The site on UPF0235 protein ThorAB25_04680, from Candidatus Thorarchaeota, poses a problem of mixed chemistry. Its strands and loops expose nonpolar side chains among arginines and glutamates, so a binder has to cover oily patches without burying unpaired charges. The binder here is a nanobody (VHH). All structures and binding outcomes are computational estimates, and none has been measured.

Target sequence: MDTYNLEPMVNAIWETARGTLLRIIVRPNSKEKNFLAHITPEAILVNLRGPAREGKANSELLKKLSKLLNISTSEISLVAGHKSREKTMLIVGMSAEELTNKLMNVT

Starting nanobody: EVQLVESGGGLVQPGRSLTLSCAASGSISSEYPMGWYRQAPGKQRELVAAIIVDLASYADSVKGRFTISRDNAKNSIYLQMNSLRPEDTALYYCARTEPLSPTLLYWGQGTQVTVSS

The two are predicted to dock like this:
């Protein structure tokens, strides 16, 4: 099976009727100062200081995303990946274009 | 470990409808993207539809005719194919992303759809 030529199943940023989905891969226990490490077509990589324990990483992620996007935490939901380093967030009230612009402006 | 089994393919006349099913042996969490690819003779495998949580995307060639859906209680996703055309003839594969490696996919064995008069 040759995956090199396949269209990716999903993008890092998906606009939907409920808001914009953002796919994230977490690097826990990071000494890196930058929150946003890399943007790839399928996901963004983020650095979190906290351990891989699900509650602490999820809380840190939510707070840092809220600060990065300058929106309330009430507009951000973790909709998948509660126990995984691969997470999906729902951002309410922001288009995929707006989210892309904010992420590109900080990298 | 996840195993994916497609069913529901067959021979149908143009303009008719068909529903494909994909059952998983492990948990199909709404956390992981799932979708349908297809491969016609002599062509590369192409993405047809994808779903994450309850949100879907489609290839331009099937928009308005095909609908992907997910039933977490049955560990299944579906592809409703309406207004079928001869060019929809292909082997249809269910797929799911590998955790932490989203360019890698778990595949089913495929189910054949043939649209012919």
């Amino acid at each position: 099976m040759d995956t090199y030529n396949l269209e990716p199943m999903v993008n890092a940023i998906w606009e939907t009727a409920r808001g914009t989905l953002l796919r994230i891969i977490v690097r826990p226990n990071s000494k890196e100062k930058n929150f946003l490490a890399h943007i790839t077509p399928e996901a963004i990589l983020v650095n979190l200081r906290g351990p891989a324990r699900e509650g602490k990483a999820n809380s840190e992620l939510l707070k840092k995303l809220s600060k990065l996007l300058n929106i309330s935490t009430s507009e951000i939901s973790l909709v998948a990946g509660h126990k995984s380093r691969e997470k999906t967030m729902l951002i309410v009230g922001m288009s995929a274009e707006e989210l892309t612009n904010k992420l590109m402006n900080v990298t | 470990e996840v195993q994916l089994v497609e069913s529901g393919g067959g021979l149908v006349q143009p303009g008719r409808s068909l529903t494909l099913s994909c059952a998983a042996s492990g948990s199909i969490s709404s956390e992981y993207p799932m979708g349908w690819y297809r491969q016609a003779p002599g062509k590369q495998r192409e993405l047809v539809a994808a779903i994450i949580v309850d949100l879907a995307s489609y290839a331009d060639s099937v928009k308005g005719r095909f609908t992907i859906s997910r039933d977490n209680a049955k560990n299944s996703i579906y592809l409703q194919m309406n207004s079928l055309r001869p060019e929809d003839t292909a082997l249809y594969y269910c797929a799911r992303t590998e955790p932490l490696s989203p360019t890698l996919l778990y595949w089913g064995q495929g189910t054949q759809v043939t649209v012919s008069s």

Numbering runs sequentially along each chain rather than by an antibody scheme. Each candidate is made from and compared with the template, the best design so far.

## Candidate 1

P33E, P99Q and L100G alter two binding loops. In CDR1, Pro33 rests against target Met9, Val10 and Arg23. In CDR3, Pro99 grazes target Glu86, while Leu100 contacts target Arg85 and Glu86 and hydrogen-bonds to the latter through its backbone. Predicted affinity falls. No reliable pose emerges, though the loss of nonpolar surface is a plausible cause.

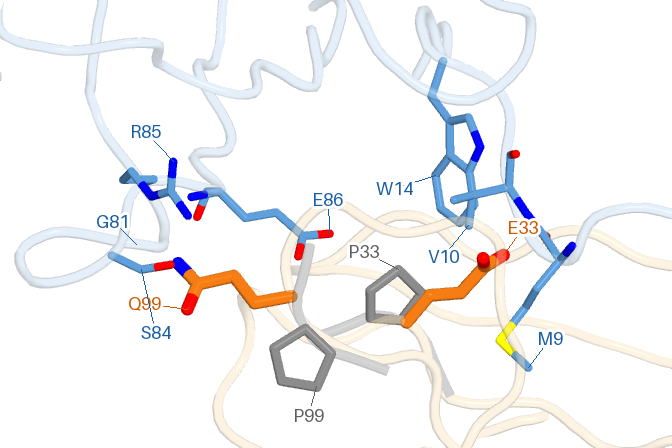
P33E and P99Q are overlaid on the template's pose near target Met9, Val10 and Glu86, with old side chains gray, new ones orange and target residues blue. The close-ups each come from a single predicted structure, whose polar contacts are dashed; a bond that most other predictions lack is treated as absent in the text.

## Candidate 2

E31Y, A95W and L100F introduce aromatic rings. Binder Glu31 lies against target Ala80 and Gly81, Ala95 brushes target Met9, and Leu100 meets target Arg85 and Glu86. The candidate is predicted to bind more weakly. Its placement is uncertain, so crowding by the rings is only a possibility.

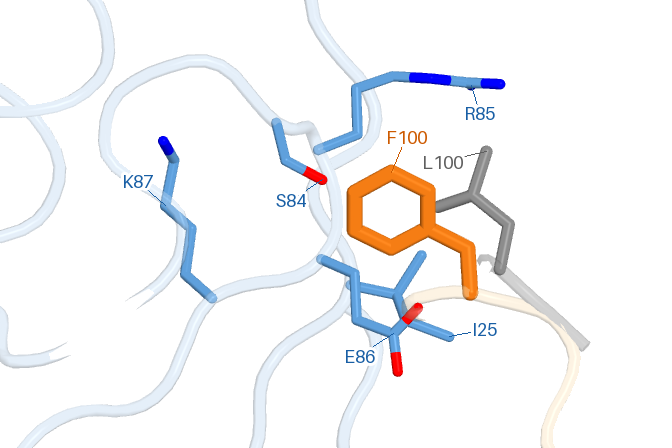
L100F is overlaid on the template's pose beside target Ile25, Arg85 and Glu86.

## Candidate 3

E31K reverses the charge beside target Ala80 and Gly81, while A50I and I52L alter CDR2, where Ala50 skims target Met9 and Trp14 and Ile52 leans on that tryptophan. Computed binding goes down. Without a dependable pose, the effects of charge and shape cannot be separated.

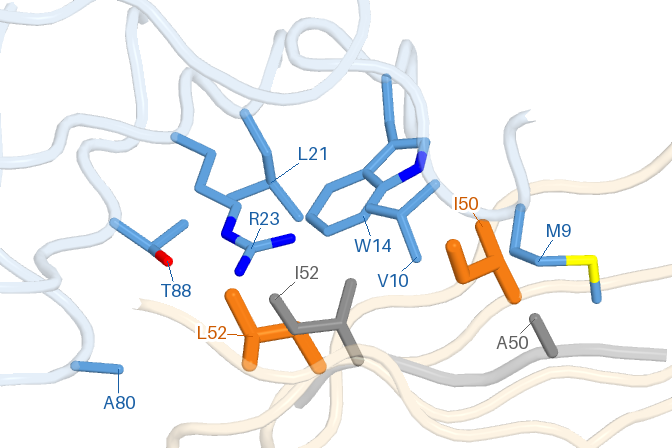
I52L and A50I appear with target Met9, Trp14 and Arg23.

## Candidate 4

V53W enlarges a CDR2 residue that only just reaches target Val79. Predicted affinity drops. The new contacts are unresolved, but the single edit suggests that an indole ring is too bulky for this part of the loop.

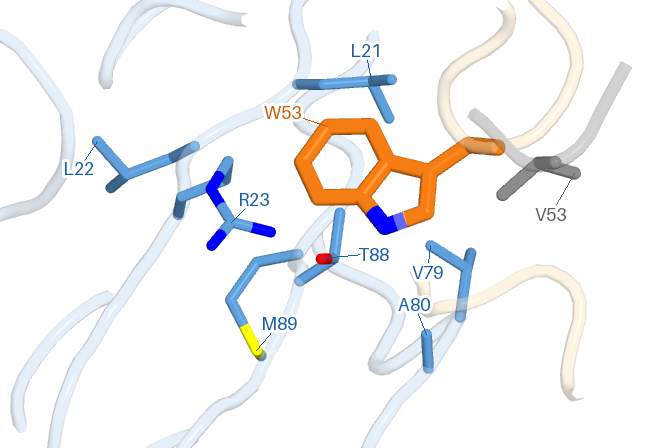
V53W is superimposed on the template's pose near target Leu21, Val79 and Ala80.

## Candidate 5

P33E alone replaces the proline lying against target Met9, Val10 and Arg23. Binding is predicted to weaken. No pose can be trusted, but the cost of placing a carboxylate against methionine and valine may outweigh any attraction to the arginine.

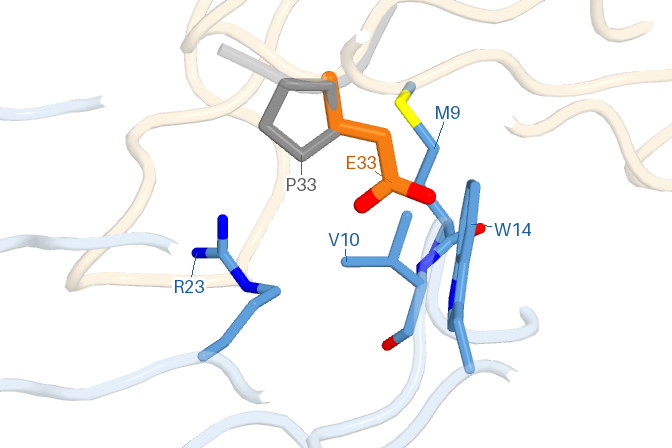
P33E is laid onto the template's pose among target Met9, Val10, Trp14 and Arg23.

## Candidate 6

D54E lengthens the CDR2 acid that forms a salt bridge with target Arg18. It comes with S57F, at a serine grazing target Trp14, and L105Y, at a CDR3 leucine lightly touching target Leu6 and Met9. Computed binding declines. The complex is poorly defined, and either a displaced salt bridge or added bulk could be responsible.

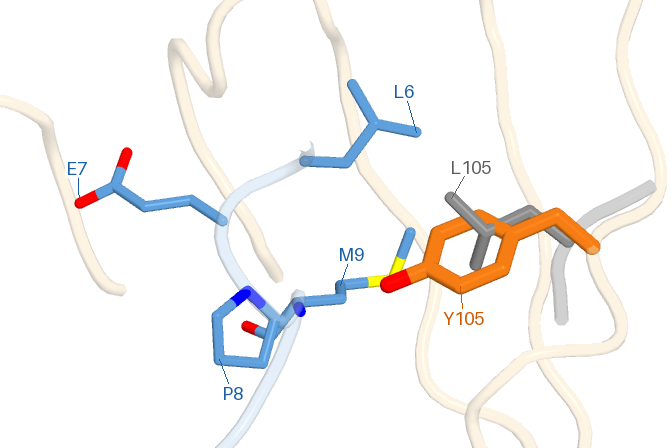
L105Y is overlaid on the template's pose beside target Leu6, Glu7, Pro8 and Met9.

## Candidate 7

E31Q removes the charge from the CDR1 residue against target Ala80 and Gly81. Predicted affinity is essentially unchanged, and the starting design remains the template. Gln31 keeps the contact with target Gly81, suggesting that the negative charge is dispensable in this setting.

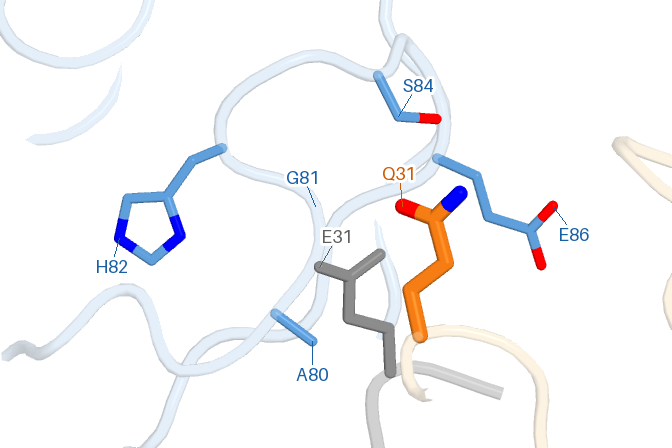
E31Q is shown near target Ala80, Gly81 and Ser84.

## Candidate 8

M34L changes a CDR1 residue in marginal contact with target Met9. The candidate is predicted to bind more tightly and becomes the template. Leu34 is just as peripheral, but binder Glu31 gains a hydrogen bond to target Ser84, Ile52 reaches target Arg23, and Tyr106 meets target Met1. The benefit is probably indirect, through the way CDR1 is seated.

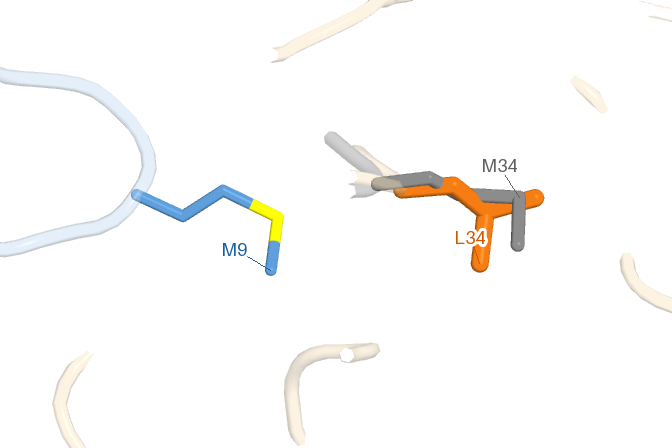
M34L is shown next to target Met9.

## Candidate 9

I52S shrinks the side chain resting on target Trp14 and Arg23. Alongside it, A95M changes a residue skirting target Met9, and L104S one with no lasting target contact. Predicted affinity falls sharply. No credible pose results. Losing the isoleucine's packing is a reasonable explanation, although that edit is not isolated.

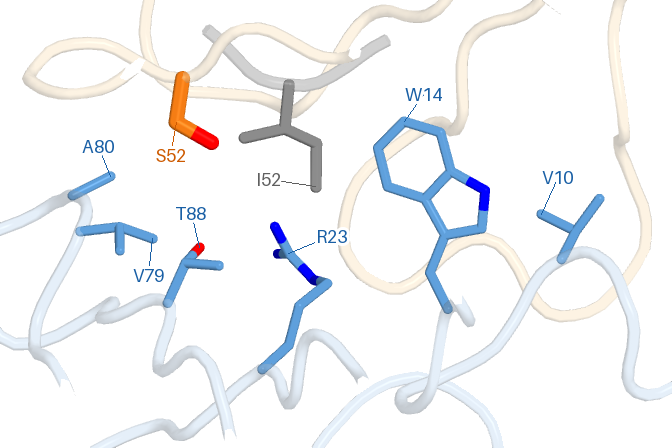
I52S appears among target Trp14, Arg23, Ala80 and Thr88.

## Candidate 10

E31D shortens the acid that touches target Ala80 and Gly81 and hydrogen-bonds to Ser84. S57K replaces a serine now against target Trp14, and L104V a leucine with no regular partner. Computed binding goes down. Lys57 keeps the Trp14 contact and adds a salt bridge to target Glu7 and hydrogen bonds to target Asn11 and the Pro8 backbone. However, Asp31 retains only target Ala80, binder Tyr32 leaves target Ser84 and Glu86, and Ile52 leaves target Arg23. These losses apparently outweigh the new polar bonds.

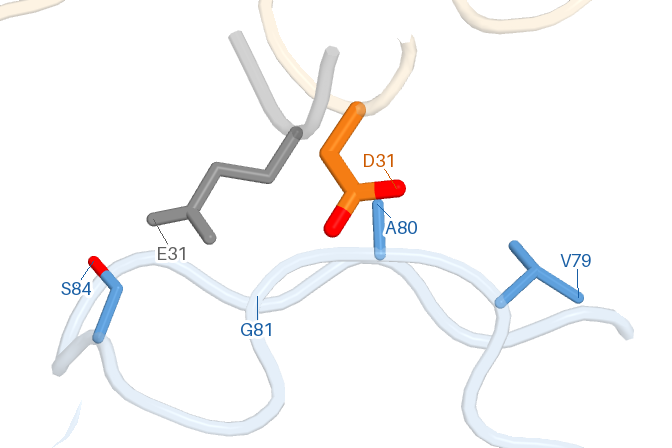
E31D is shown with target Ala80, Gly81 and Ser84.

## Candidate 11

E31R, D54N and L100R all make the binder more positive. Glu31 engages target Ala80, Gly81 and Ser84, Asp54 pairs with target Arg18, and Leu100 lies on target Arg85 and Glu86. The candidate is predicted to bind far more weakly. Its geometry is unresolved, but asparagine cannot keep the salt bridge, and the target's arginines may repel the added ones.

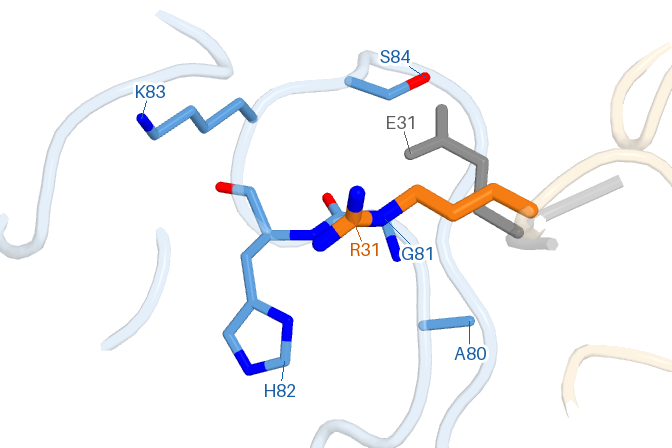
E31R is superimposed on the template's pose near target Gly81, His82, Lys83 and Ser84.

## Candidate 12

L34Y, T103S and Y106I replace residues that respectively graze target Met9, contact target Glu42 and rest on target Met1. Predicted affinity rises, and all three edits enter the template. Tyr34 and Ser103 keep their predecessors' contacts, while Ile106 finds no stable partner. Binder Glu31 trades target Ala80 and Gly81 for packing against Ser84 and a bond from its own backbone to target Arg23, and binder Tyr32 loses its bond to Ser84. This CDR1 rearrangement may underlie the gain.

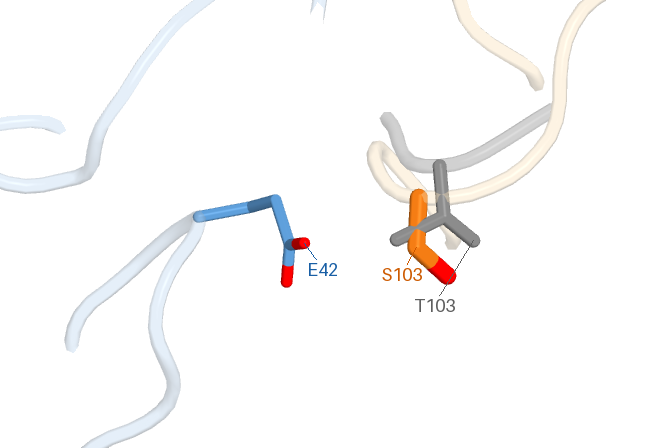
T103S is shown beside target Glu42.

## Candidate 13

E31D, now alone, shortens the residue that touches target Ser84 and bonds through its backbone to target Arg23. Computed binding decreases. Asp31 exchanges these contacts for a hydrogen bond to the backbone of target Gly81. Since the charge is preserved, shorter reach is the likely cause.

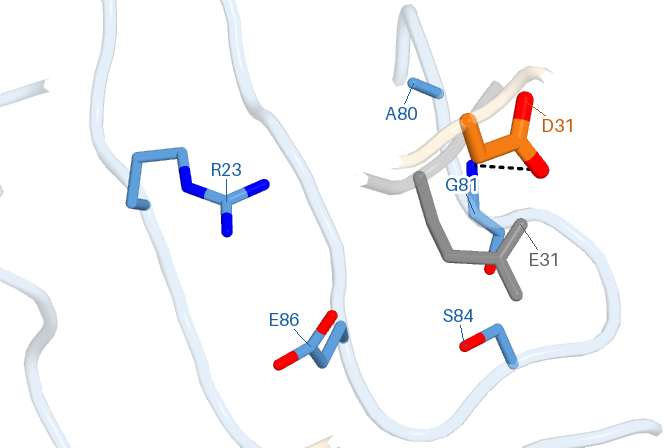
E31D appears with target Arg23, Gly81 and Ser84.

## Candidate 14

S30L, E31M and S103Y make three positions more hydrophobic. Ser30 brushes target Ala80, Glu31 engages target Arg23 and Ser84, and Ser103 adjoins target Glu42. Weaker binding is predicted. Leu30 makes no persistent contact, Met31 lies on target Ser84 and Glu86 without the bond to Arg23, and Tyr103 stays against Glu42. The added surface seems not to repay the lost hydrogen bond.

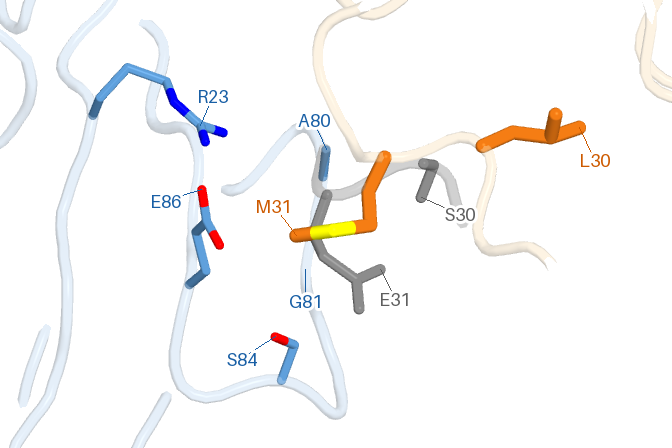
E31M and S30L are shown near target Arg23, Ala80, Ser84 and Glu86.

## Candidate 15

Y34S and P99A trim residues at the fringes of target Met9 and Glu86, respectively, while D54E extends the partner of target Arg18. Predicted affinity drops steeply. The binder cannot be placed with confidence, leaving looser loops and a mismatched salt bridge as untested explanations.

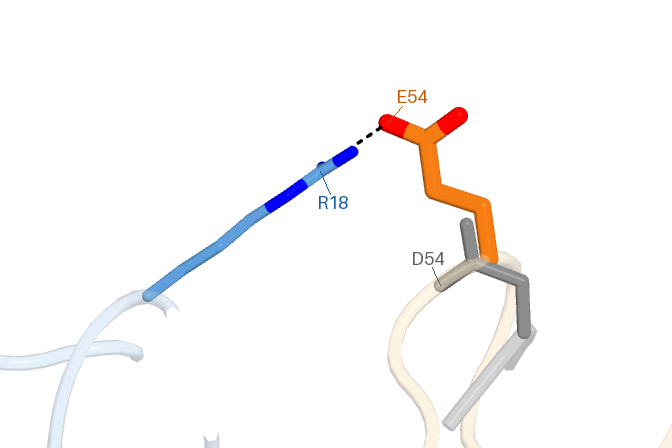
D54E is shown with target Arg18.

## Candidate 16

Y32R, P33V and L100G replace a tyrosine on target Glu86, a proline on target Met9, Val10 and Arg23, and a leucine on target Arg85 and Glu86. Computed binding goes down. Arg32 and Gly100 scarcely reach Glu86, and Val33 keeps only Met9 and Val10. Binder Glu31 loses target Arg23 and Ser84, Ile52 moves from target Arg23 to Ala80, and Leu55 gains target Val79. Thinner contact around Arg23 and Glu86 probably dominates.

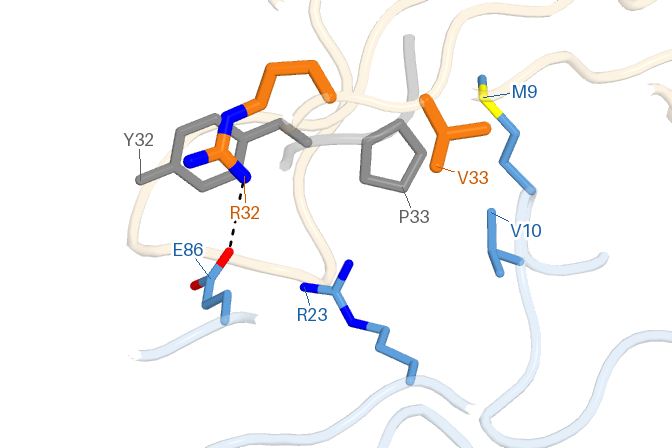
P33V and Y32R appear with target Met9, Val10, Arg23 and Glu86.

## Candidate 17

S103T restores the original threonine where serine contacts target Glu42. The candidate is predicted to bind more weakly. Thr103 touches the same glutamate, so the contacts do not explain the difference. The reversal does suggest that serine contributes to the gain in candidate 12.

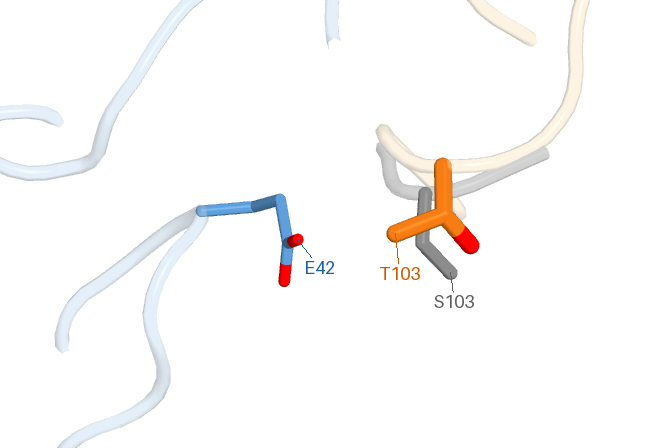
S103T is shown next to target Glu42.

## Candidate 18

P33L replaces the proline against target Met9, Val10 and Arg23, while P99I and S101K change CDR3 residues that skim target Glu86. Predicted affinity falls. The binder shifts, setting Leu33 on target Met9 and Trp14, and its framework Tyr37 gains a hydrogen bond to target Glu7 and contact with Pro8. Binder Glu31 leaves target Arg23 and Ser84 for Gly81, Tyr32 leaves target Glu86, Ile99 stays marginal and Lys101 has no steady partner. Losing Pro99 or adding a charge may unsettle CDR3.

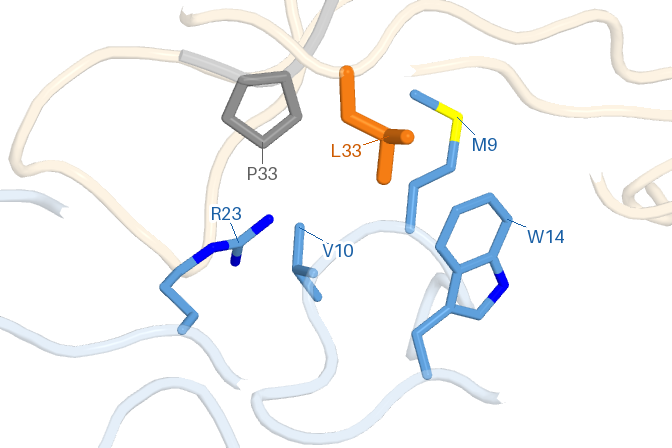
P33L is shown among target Met9, Val10, Trp14 and Arg23.

## Candidate 19

P33L again replaces the proline on target Met9, Val10 and Arg23, now with S101H at the edge of target Glu86 and I106Y at a position lacking a stable contact. Computed binding goes up, making this the template. The pose shifts, with Leu33 and binder Tyr37 on target Met9, Tyr106 back on target Met1, and His101 only grazing Glu86. Binder Glu31 leaves target Arg23 and Ser84 to touch Ala80 and hydrogen-bond to the Gly81 backbone, and Tyr32 loses target Glu86. Packing on the methionines may help, but since candidate 18 shares P33L, the companion edits appear to decide the outcome.

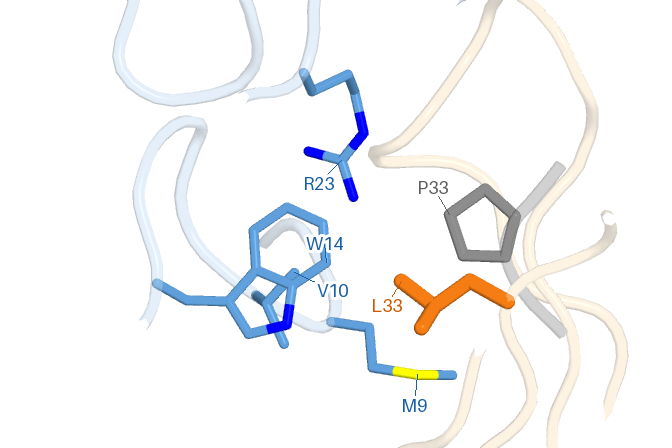
P33L appears beside target Met9, Val10, Trp14 and Arg23.

## The resulting design

Candidate 19 is the best overall, differing from the start by P33L, M34Y, S101H and T103S. It is predicted to bind far more tightly than the starting nanobody, with moderate confidence in the modelled interface.

Final sequence: EVQLVESGGGLVQPGRSLTLSCAASGSISSEYLYGWYRQAPGKQRELVAAIIVDLASYADSVKGRFTISRDNAKNSIYLQMNSLRPEDTALYYCARTEPLHPSLLYWGQGTQVTVSS

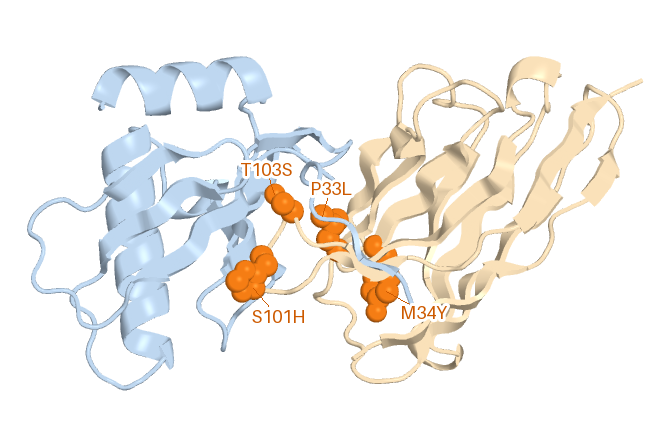
The whole final complex shows the target in pale blue, the binder in pale orange and side chains that differ from the start as orange spheres.

The predictions favor a nonpolar enclosure for target Met9, supplied by binder Leu33, Tyr37, Leu47, Thr97 and Leu105, with the binder's aromatic Tyr106 and Trp107 on target Met1 and Thr3. In CDR2, they favor aliphatic Ile52 against target Ala80 and Thr88, Leu55 against target Arg18, Leu21 and Val79, and the short acid Asp54 paired with Arg18. In CDR3, Leu100 holds target Arg85 and Glu86, Pro102 covers target Arg23 and Glu42, and the small Ser103 hydrogen-bonds to Glu42. Binder position 31 appears to prefer a long polar side chain, while a sizeable residue at 34 seems to act indirectly.

Single edits argue against aspartate at binder position 31, glutamate at 33, tryptophan at 53 and threonine at 103. Predicted affinity also falls whenever Ile52, Asp54 or Leu100 is replaced, though always alongside other edits, so the predictions tentatively favor leaving those residues in place.